Mutations in a nanobody directed at a Chloroflexota VOC domain-containing protein

The target, a VOC domain-containing protein from Chloroflexota or possibly one domain of it, has the sequence: MPVLGISYVAVWSKNLAANRHVFANVLELPISYEDENIVVFETDGAQLVLQRATGADEHLDGTIQFGFHVTELEEVTRALIEAGQTIELDREELGMKQRVTVLRLSSGQSVEFIGE

The starting binder, a 126-residue nanobody, has the sequence: QVQLVESGGGLVQAGGSLRLSCAASGRTSSLKIMGWFRQAQGKEREFVATIKLDDGSTYYTNSVKGRFTISRDDATNTVYLQMNSLKPEDTAIYYCAAARYNSPFSLRFPDGYLYWGQGTQVTVSS

Predicted structure:
Amino acid sequence: MPVLGISYVAVWSKNLAANRHVFANVLELPISYEDENIVVFETDGAQLVLQRATGADEHLDGTIQFGFHVTELEEVTRALIEAGQTIELDREELGMKQRVTVLRLSSGQSVEFIGE
Amino acid sequence: QVQLVESGGGLVQAGGSLRLSCAASGRTSSLKIMGWFRQAQGKEREFVATIKLDDGSTYYTNSVKGRFTISRDDATNTVYLQMNSLKPEDTAIYYCAAARYNSPFSLRFPDGYLYWGQGTQVTVSS
């Protein structure tokens, strides 16, 4: 099974500014992208994402979303299906010849698998 | 299977306004997100604005917030970018983009979008 590793971990927060302060200023993680609603930090091997939970997404406050890089997305997806897992999104294309599969865990959490 | 056509670009003086349009055709009912990216000469394509088609939520890059407004017309499958208080650094080719899924992380990056228009040039003179 060609799972390469965690691509990102996203933390949903109503108070982006307070969380940004912790990671950017106290822990001094380098920022690779930022706007009013998102901050992306570079770490060794994966990105840490702070995502503002506002509006329709306010109920996501305090939750975590994450994804994996994979090399054989079709095989990973098939294995998950054969294992009886719930697939929210099955091998939808991204804009750069990559695709994504979204797994729904029994806890309600969604996990992304991103690859070719 | 989805085609995006931009219009409304042109030459404008600094401080002026333009309204870009993006008409979507084909299997548009599967679209979840539409947005605008731009590419200045010699630079990477960068996020400008996006709109979630299910609830109308909008997101903007910091450099355009307060000056640009993204909106949609569901009846015509058209998304607009109203660009006010234009600056020379807004000069770029503007691309309309669309995706069939909503990933909050991917909304800010070209990788999150499957369908692209041909682009429309916006030139802001000083």
């Amino acid at each position: 099974m060609p799972v390469l590793g965690i691509s990102y971990v996203a933390v949903w927060s109503k108070n982006l500014a307070a969380n940004r302060h912790v990671f950017a200023n106290v822990l001094e993680l380098p920022i690779s992208y930022e706007d009013e609603n998102i901050v992306v930090f570079e770490t060794d091997g994966a990105q840490l994402v702070l995502q503002r939970a506002t509006g329709a997404d306010e109920h996501l406050d305090g939750t975590i979303q994450f994804g994996f890089h994979v090399t054989e997305l079709e095989e990973v997806t098939r294995a998950l299906i054969e294992a009886g897992q719930t697939i929210e999104l099955d091998r939808e294309e991204l804009g750069m010849k990559q695709r994504v599969t979204v797994l729904r865990l029994s806890s309600g959490q969604s996990v992304e698998f991103i690859g070719e | 299977q989805v085609q995006l056509v931009e219009s409304g670009g042109g030459l404008v003086q600094a401080g002026g306004s333009l309204r870009l349009s993006c008409a979507a055709s084909g299997r548009t009912s599967s679209l979840k997100i539409m947005g605008w990216f731009r590419q200045a000469q010699g630079k990477e394509r960068e996020f400008v604005a996006t709109i979630k088609l299910d609830d109308g939520s909008t997101y903007y890059t910091n450099s355009v917030k307060g000056r640009f407004t993204i909106s949609r017309d569901d009846a015509t499958n058209t998304v607009y970018l109203q660009m006010n208080s234009l600056k020379p650094e807004d000069t770029a080719i503007y691309y309309c983009a669309a995706a069939r899924y909503n990933s909050p992380f991917s909304l800010r990056f070209p990788d999150g979008y499957l369908y692209w228009g041909q682009g429309t040039q916006v030139t802001v003179s000083s």

Residues are numbered sequentially along each chain, without an antibody numbering scheme. All structures and effects on binding described here are computed, and none is measured.

The site consists of strands bearing hydrophobic residues such as Tyr8, Tyr33, Ile38, Val40 and Val100, together with acidic residues including Asp35, Glu36, Asp57, Glu92 and Glu112. The binder meets it mainly through CDR3, with further contacts from CDR2 and the framework. Each round mutates the best design so far, called the parent.

Round 1 combines Y101F and F109I in CDR3, a pair predicted to underperform the parent by a wide margin. In the parent, Tyr101 rests against the target's Leu89 and Val100, and Phe109 against its Tyr33. The mutations remove a hydroxyl from the first and the aromatic ring from the second. The variant has no reliable pose, so neither can be singled out.

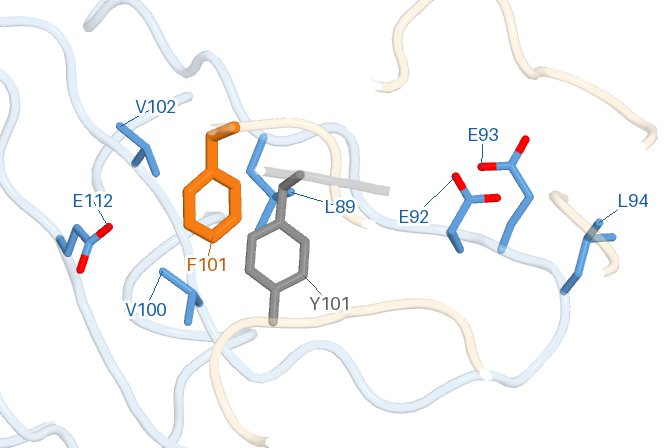
Y101F near the target's Leu89, Val100 and Glu112, with the old side chain gray, the new one orange and target residues blue. The close-ups each come from a single predicted structure, whose polar contacts are dashed; the description keeps to bonds found in a majority of the models.

In round 2, the Y101L and F109L variant is predicted to lose affinity. Leucine keeps both positions hydrophobic but lacks the flat face of a ring, which may matter against these target residues. Its placement on the target is again uncertain.

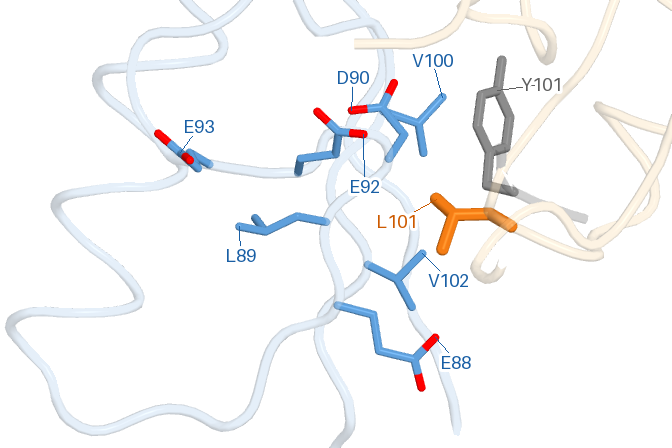
Y101L near the target's Leu89, Glu92 and Val100.

Round 3, Y101R with R108Y, probably gives a worse binder according to the prediction. The parent's Arg108, in CDR3, lies along the target's Tyr33 and Ile38 and forms a salt bridge with Asp35. Tyrosine cannot supply that charge, but with position 101 also changed and no dependable pose, this explanation is tentative.

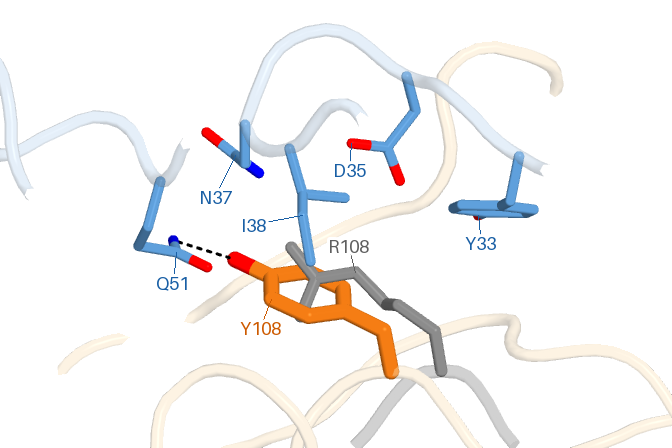
R108Y near the target's Tyr33, Asp35 and Ile38.

For the F109L variant of round 4, we would expect binding to be much weaker than the parent's. Although no convincing pose emerges, the mutation stands alone, and it suggests that hydrophobicity is not enough beside the target's Tyr33. The contacts do not explain why the same mutation fares less badly alongside Y101L.

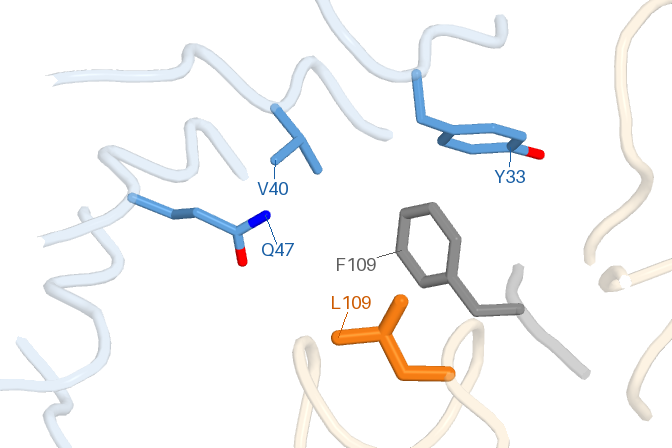
F109L near the target's Tyr33, Val40 and Gln47.

Round 5 pairs Y101F with F105Y and is predicted to fall far short of the parent. Phe105, in CDR3, sits against the target's Tyr8, Val40 and Val49, a largely nonpolar surface where an added hydroxyl could be costly to bury. The pose is unresolved, and the hydroxyl lost at 101 may also contribute.

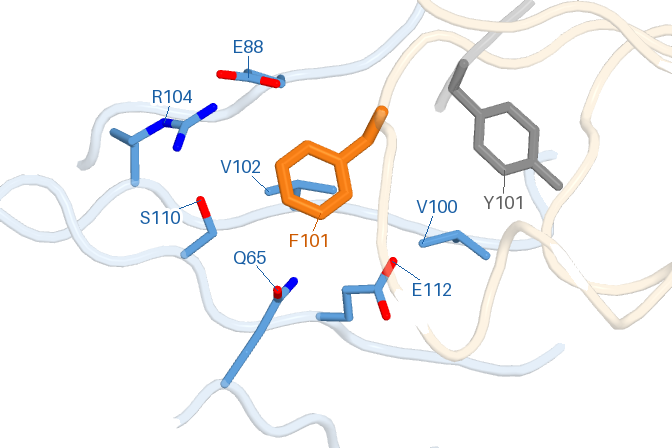
Y101F near the target's Val100, Val102 and Glu112.

The round 6 variant, carrying D55G, Y59H, R108G and Y113E, is predicted to lose much of its affinity. In the parent's CDR2, Asp55 only grazes the target's Ala56, while Tyr59 leans on Asn37. In CDR3, Tyr113 makes a backbone hydrogen bond with the target's Gly95. Deleting the Arg108 side chain and adding a glutamate near an acidic surface are both plausible liabilities, though no trustworthy pose is available to separate them.

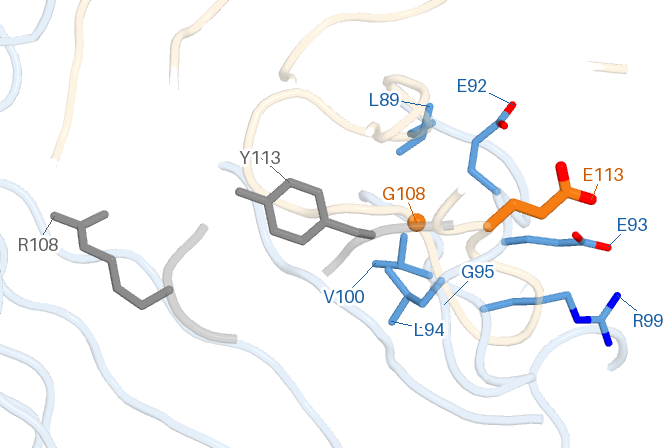
R108G and Y113E, with the variant laid onto the parent's pose, and the target's Glu92, Glu93, Gly95 and Arg99.

Round 7 introduces Y101W, F105W, R108M and F109V, and the model points to a poorer binder. Two CDR3 rings grow, a third is removed, and the charge that pairs with the target's Asp35 disappears. The variant finds no well-defined pose, and the four effects cannot be separated.

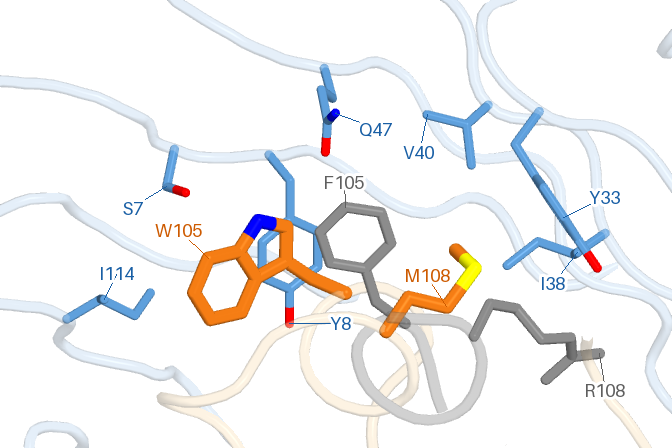
F105W and R108M near the target's Tyr8, Tyr33, Ile38 and Val40.

With K52R and Y101R in round 8, we would expect binding to be much stronger than the parent's. Arg52, in CDR2, keeps the lysine's salt bridge to the target's Asp57. Arg101 retains the packing on Leu89 and Val100, adds Leu94, and forms a salt bridge with Glu112, which loses its hydrogen bond to the binder's Ser103. A long side chain with a charged tip plausibly suits this mix of nonpolar and acidic residues, although neither mutation is tested alone. The contrast with round 3 also casts suspicion on R108Y. This variant becomes the parent.

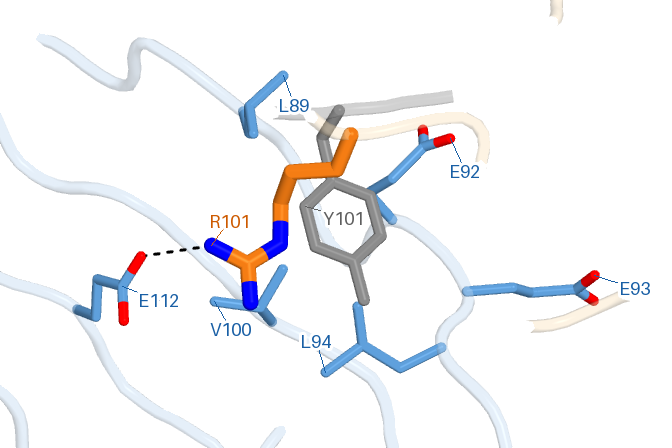
Y101R near the target's Leu89, Leu94, Val100 and Glu112.

In round 9, R100Q is predicted to underperform the new parent severely. Arg100, in CDR3, forms a salt bridge with Glu92 on a target helix, whereas the shorter, neutral glutamine scarcely reaches it. In this pose, the lost charge pair appears to go uncompensated.

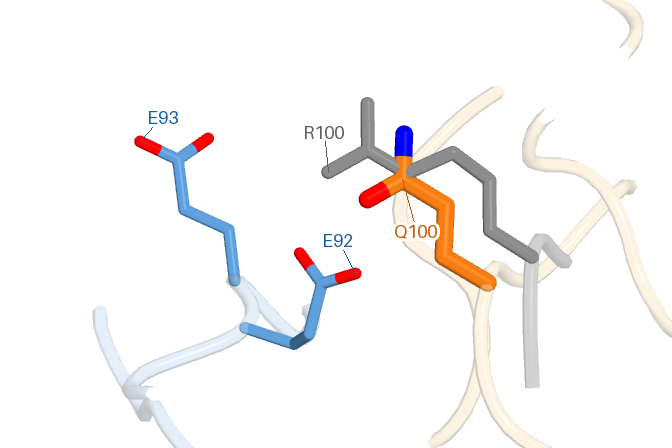
R100Q near the target's Glu92 and Glu93.

The round 10 variant combines R100Q with S103N, P104S and S106L, all in CDR3, and is predicted to gain affinity. The binder shifts on the target, and Gln100 now packs against Asp90 and hydrogen bonds to the backbone of Arg91. Asn103 takes over the contact with the target's Trp12 from Pro104, while Ser104 hydrogen bonds to Glu112. Leu106 reaches the target's Ile114, where serine had no consistent partner.

Elsewhere, the binder's Asp111 gains a salt bridge with Arg99 and its Leu114 meets Arg91. Its Tyr59 and Asn62 lose hydrogen bonds to Asp57 and the Glu36 backbone, and its Arg101 leaves Leu89. The three accompanying mutations together evidently more than offset the cost of R100Q, perhaps through the altered pose. All four are carried forward.

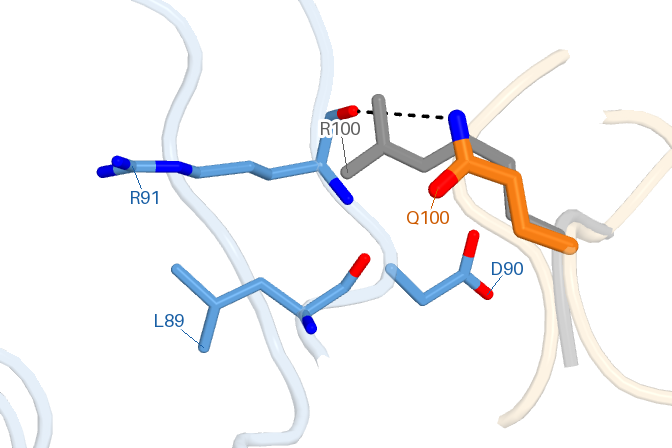
R100Q, with the old binder laid onto the new pose, near the target's Leu89, Asp90 and Arg91.

Round 11, D54S, is probably a neutral change for predicted binding. Neither side chain at this CDR2 position engages the target consistently. The hydrogen bonds from the binder's Tyr59 and Asn62 return, while its Gln100 loses the bond to Arg91 and its Asn103 leaves Trp12. The parent is retained.

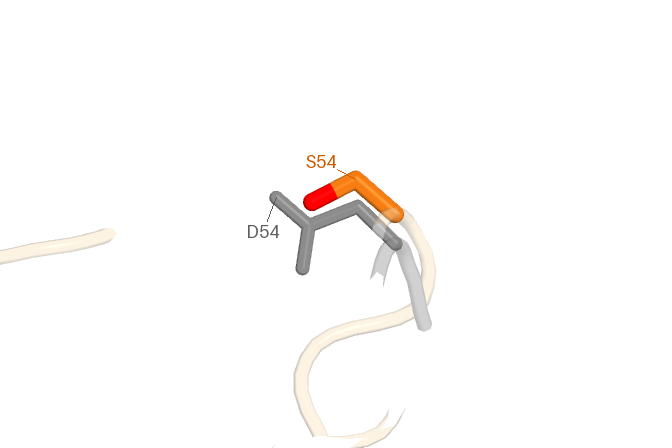
D54S, with no target residue close enough to be drawn.

For the R101Y variant of round 12, we would expect stronger binding than the parent's. Arg101 by now forms salt bridges with the target's Asp90 and Glu112 and packs on Val100. The restored tyrosine gives up those charge pairs and lies across both Val100 and Val102. In CDR1, Arg27 gains a salt bridge with the target's Glu92, and the Tyr59 and Asn62 hydrogen bonds reappear, while the binder's Gln100 and Leu114 lose their contacts with Arg91. In the shifted pose, with Ser104 available to Glu112, a ring on the valines may be worth more than a charge. This variant becomes the parent.

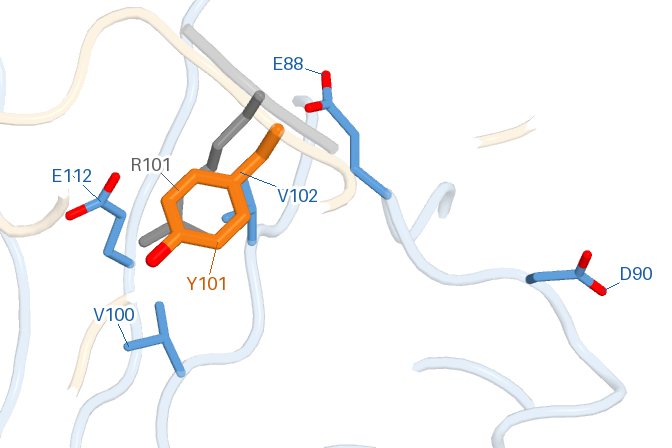
R101Y near the target's Asp90, Val100, Val102 and Glu112.

Round 13 applies L106S and R108N, which are predicted to leave the binder far behind the parent. Leu106 covers the target's Val100 and Ile114, and Arg108 still spans Tyr33, Ile38 and Asp35. Short polar replacements would be expected to give up both nonpolar packing and the salt bridge, but the variant cannot be placed with confidence and either loss could dominate.

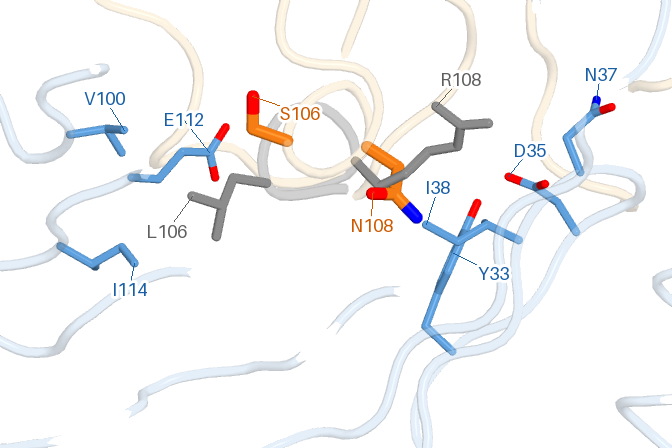
R108N and L106S, with the variant laid onto the parent's pose, near the target's Tyr33, Asp35, Ile38, Val100 and Ile114.

In round 14, the variant with Y59L, N103F, R108L and G112Y is predicted to lose affinity heavily. Leucine can reproduce neither the hydrogen bond from Tyr59 to the target's Asp57 nor the salt bridge from Arg108. Large rings replace Asn103, whose backbone bonds to the target's Gln65, and Gly112, which just brushes Val100. Crowding in CDR3 is possible, though no reliable pose confirms it.

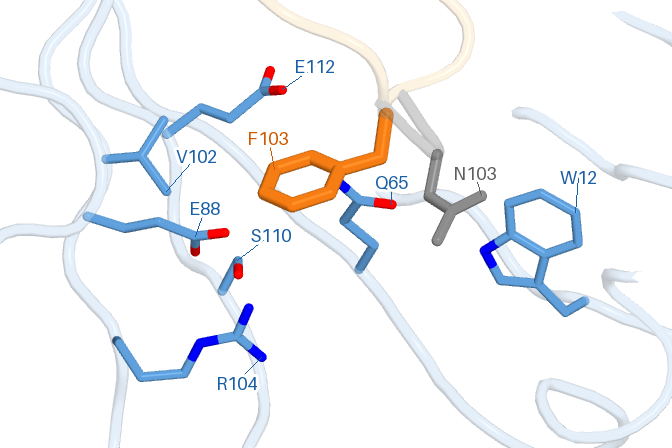
N103F near the target's Trp12, Gln65, Val102 and Glu112.

Round 15, F109W, probably yields a worse binder in the model. Tryptophan packs against the target's Tyr33 and Val40 just as phenylalanine does, and the binder's Asn62 gains a hydrogen bond to the Glu34 backbone, so the contacts do not account for the decline. Taken with F109L, the result suggests that this spot favors the particular size and shape of phenylalanine.

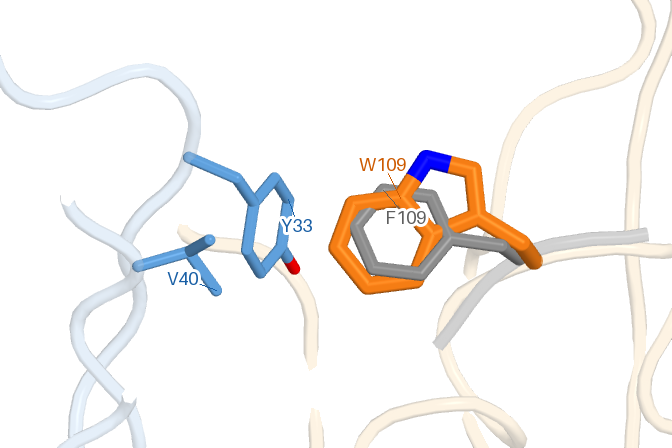
F109W beside the target's Tyr33 and Val40.

For the round 16 variant, with Y59L, Q100R, F109D and Y115H, we would expect far weaker binding than the parent's. Besides removing the Tyr59 hydroxyl, it alters Gln100, now against the target's Leu89, and the CDR3 residue Tyr115, which packs on and hydrogen bonds to Glu93. Aspartate at 109 seems especially ill suited to Tyr33 and Val40, but the pose is uncertain and the cause is not isolated.

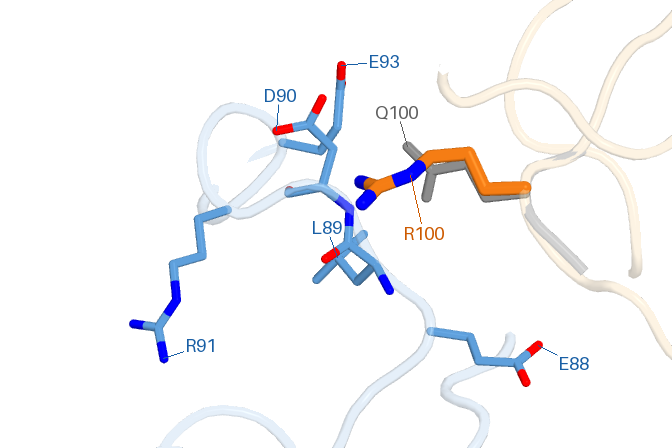
Q100R, with the variant laid onto the parent's pose, near the target's Leu89, Asp90 and Arg91.

In round 17, S57L is predicted to roughly match the parent. The binder's Ser57, in CDR2, has only glancing contact with the target's Ala56, and leucine has equally little with Asp57. The added nonpolar bulk apparently finds nothing to cover, and the parent stays.

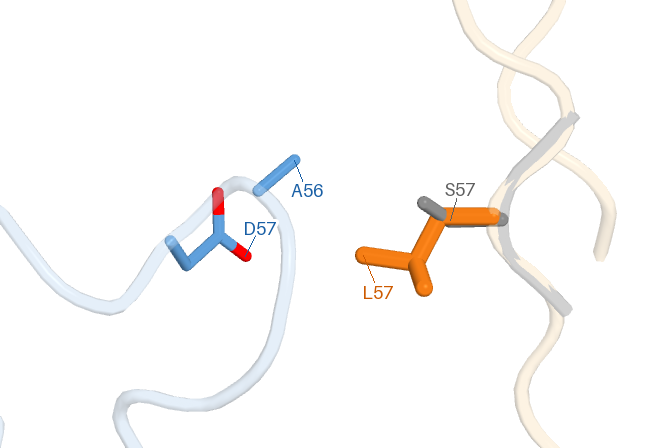
S57L near the target's Ala56 and Asp57.

The S57K variant of round 18 is predicted to lose affinity. Lysine forms a salt bridge with the target's Asp57 and a hydrogen bond to the backbone of Thr54, and the binder's Asn62 gains a bond to the Glu34 backbone. These additions do not explain the outcome. One possibility is that Asp57, already paired with the binder's Arg52 and Tyr59, has little to offer another partner.

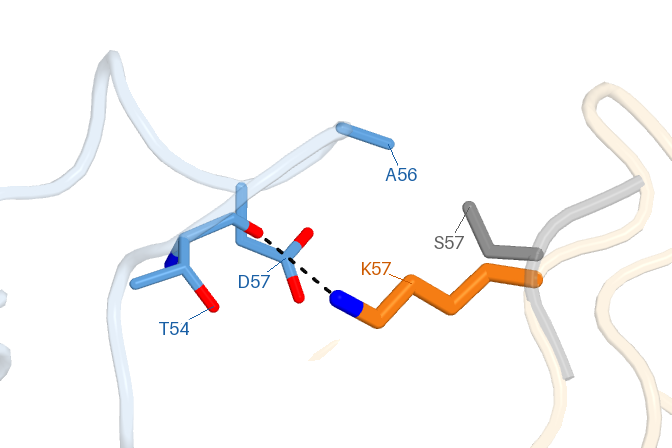
S57K near the target's Thr54, Ala56 and Asp57.

The best design overall is the product of round 12: QVQLVESGGGLVQAGGSLRLSCAASGRTSSLKIMGWFRQAQGKEREFVATIRLDDGSTYYTNSVKGRFTISRDDATNTVYLQMNSLKPEDTAIYYCAAAQYNNSFLLRFPDGYLYWGQGTQVTVSS

It differs from the start by K52R, R100Q, S103N, P104S and S106L, with position 101 back at tyrosine. Its interface is modelled with confidence, and it is predicted to bind far better than the starting nanobody.

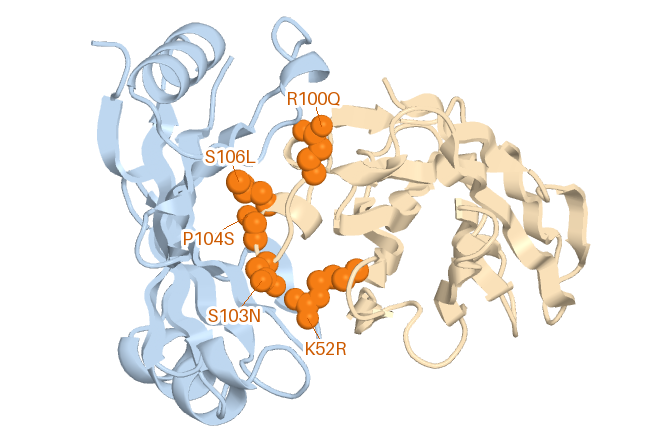
The whole final complex, with the target pale blue, the binder pale orange and the side chains that differ from the start as orange spheres.

For this target, the predictions favor a CDR3 that covers the strands with well-fitted hydrophobic side chains. The clearest case is phenylalanine at 109, against the target's Tyr33 and Val40, where leucine and tryptophan each do worse. Tyrosine at 101 is preferred over arginine in the shifted pose, where it covers Val100 and Val102. Phe105, against Tyr8, Ile38 and Val49, and Leu106, against Val100 and Ile114, complete this surface. Arg108 adds both packing and a salt bridge to Asp35, and every variant lacking it fares worse, though the evidence at 105, 106 and 108 comes only from combined mutations.

Around this core, the favored design meets the target's acidic residues with basic or hydrogen-bonding side chains: Arg27 at Asp90 and Glu92, Arg52 and Tyr59 at Asp57, Lys65 at Glu36, Ser104 at Glu112 and Tyr115 at Glu93. The binder's Asp111 pairs in turn with Arg99. Glutamine at 100 is favored only in company with the changes at 103, 104 and 106, while serine at 54 and leucine at 57 make little difference. The predictions argue against resizing the ring at 109, stripping the charge from 108, removing Arg100 alone in the earlier pose, and adding a lysine at 57 beside an aspartate that already has partners.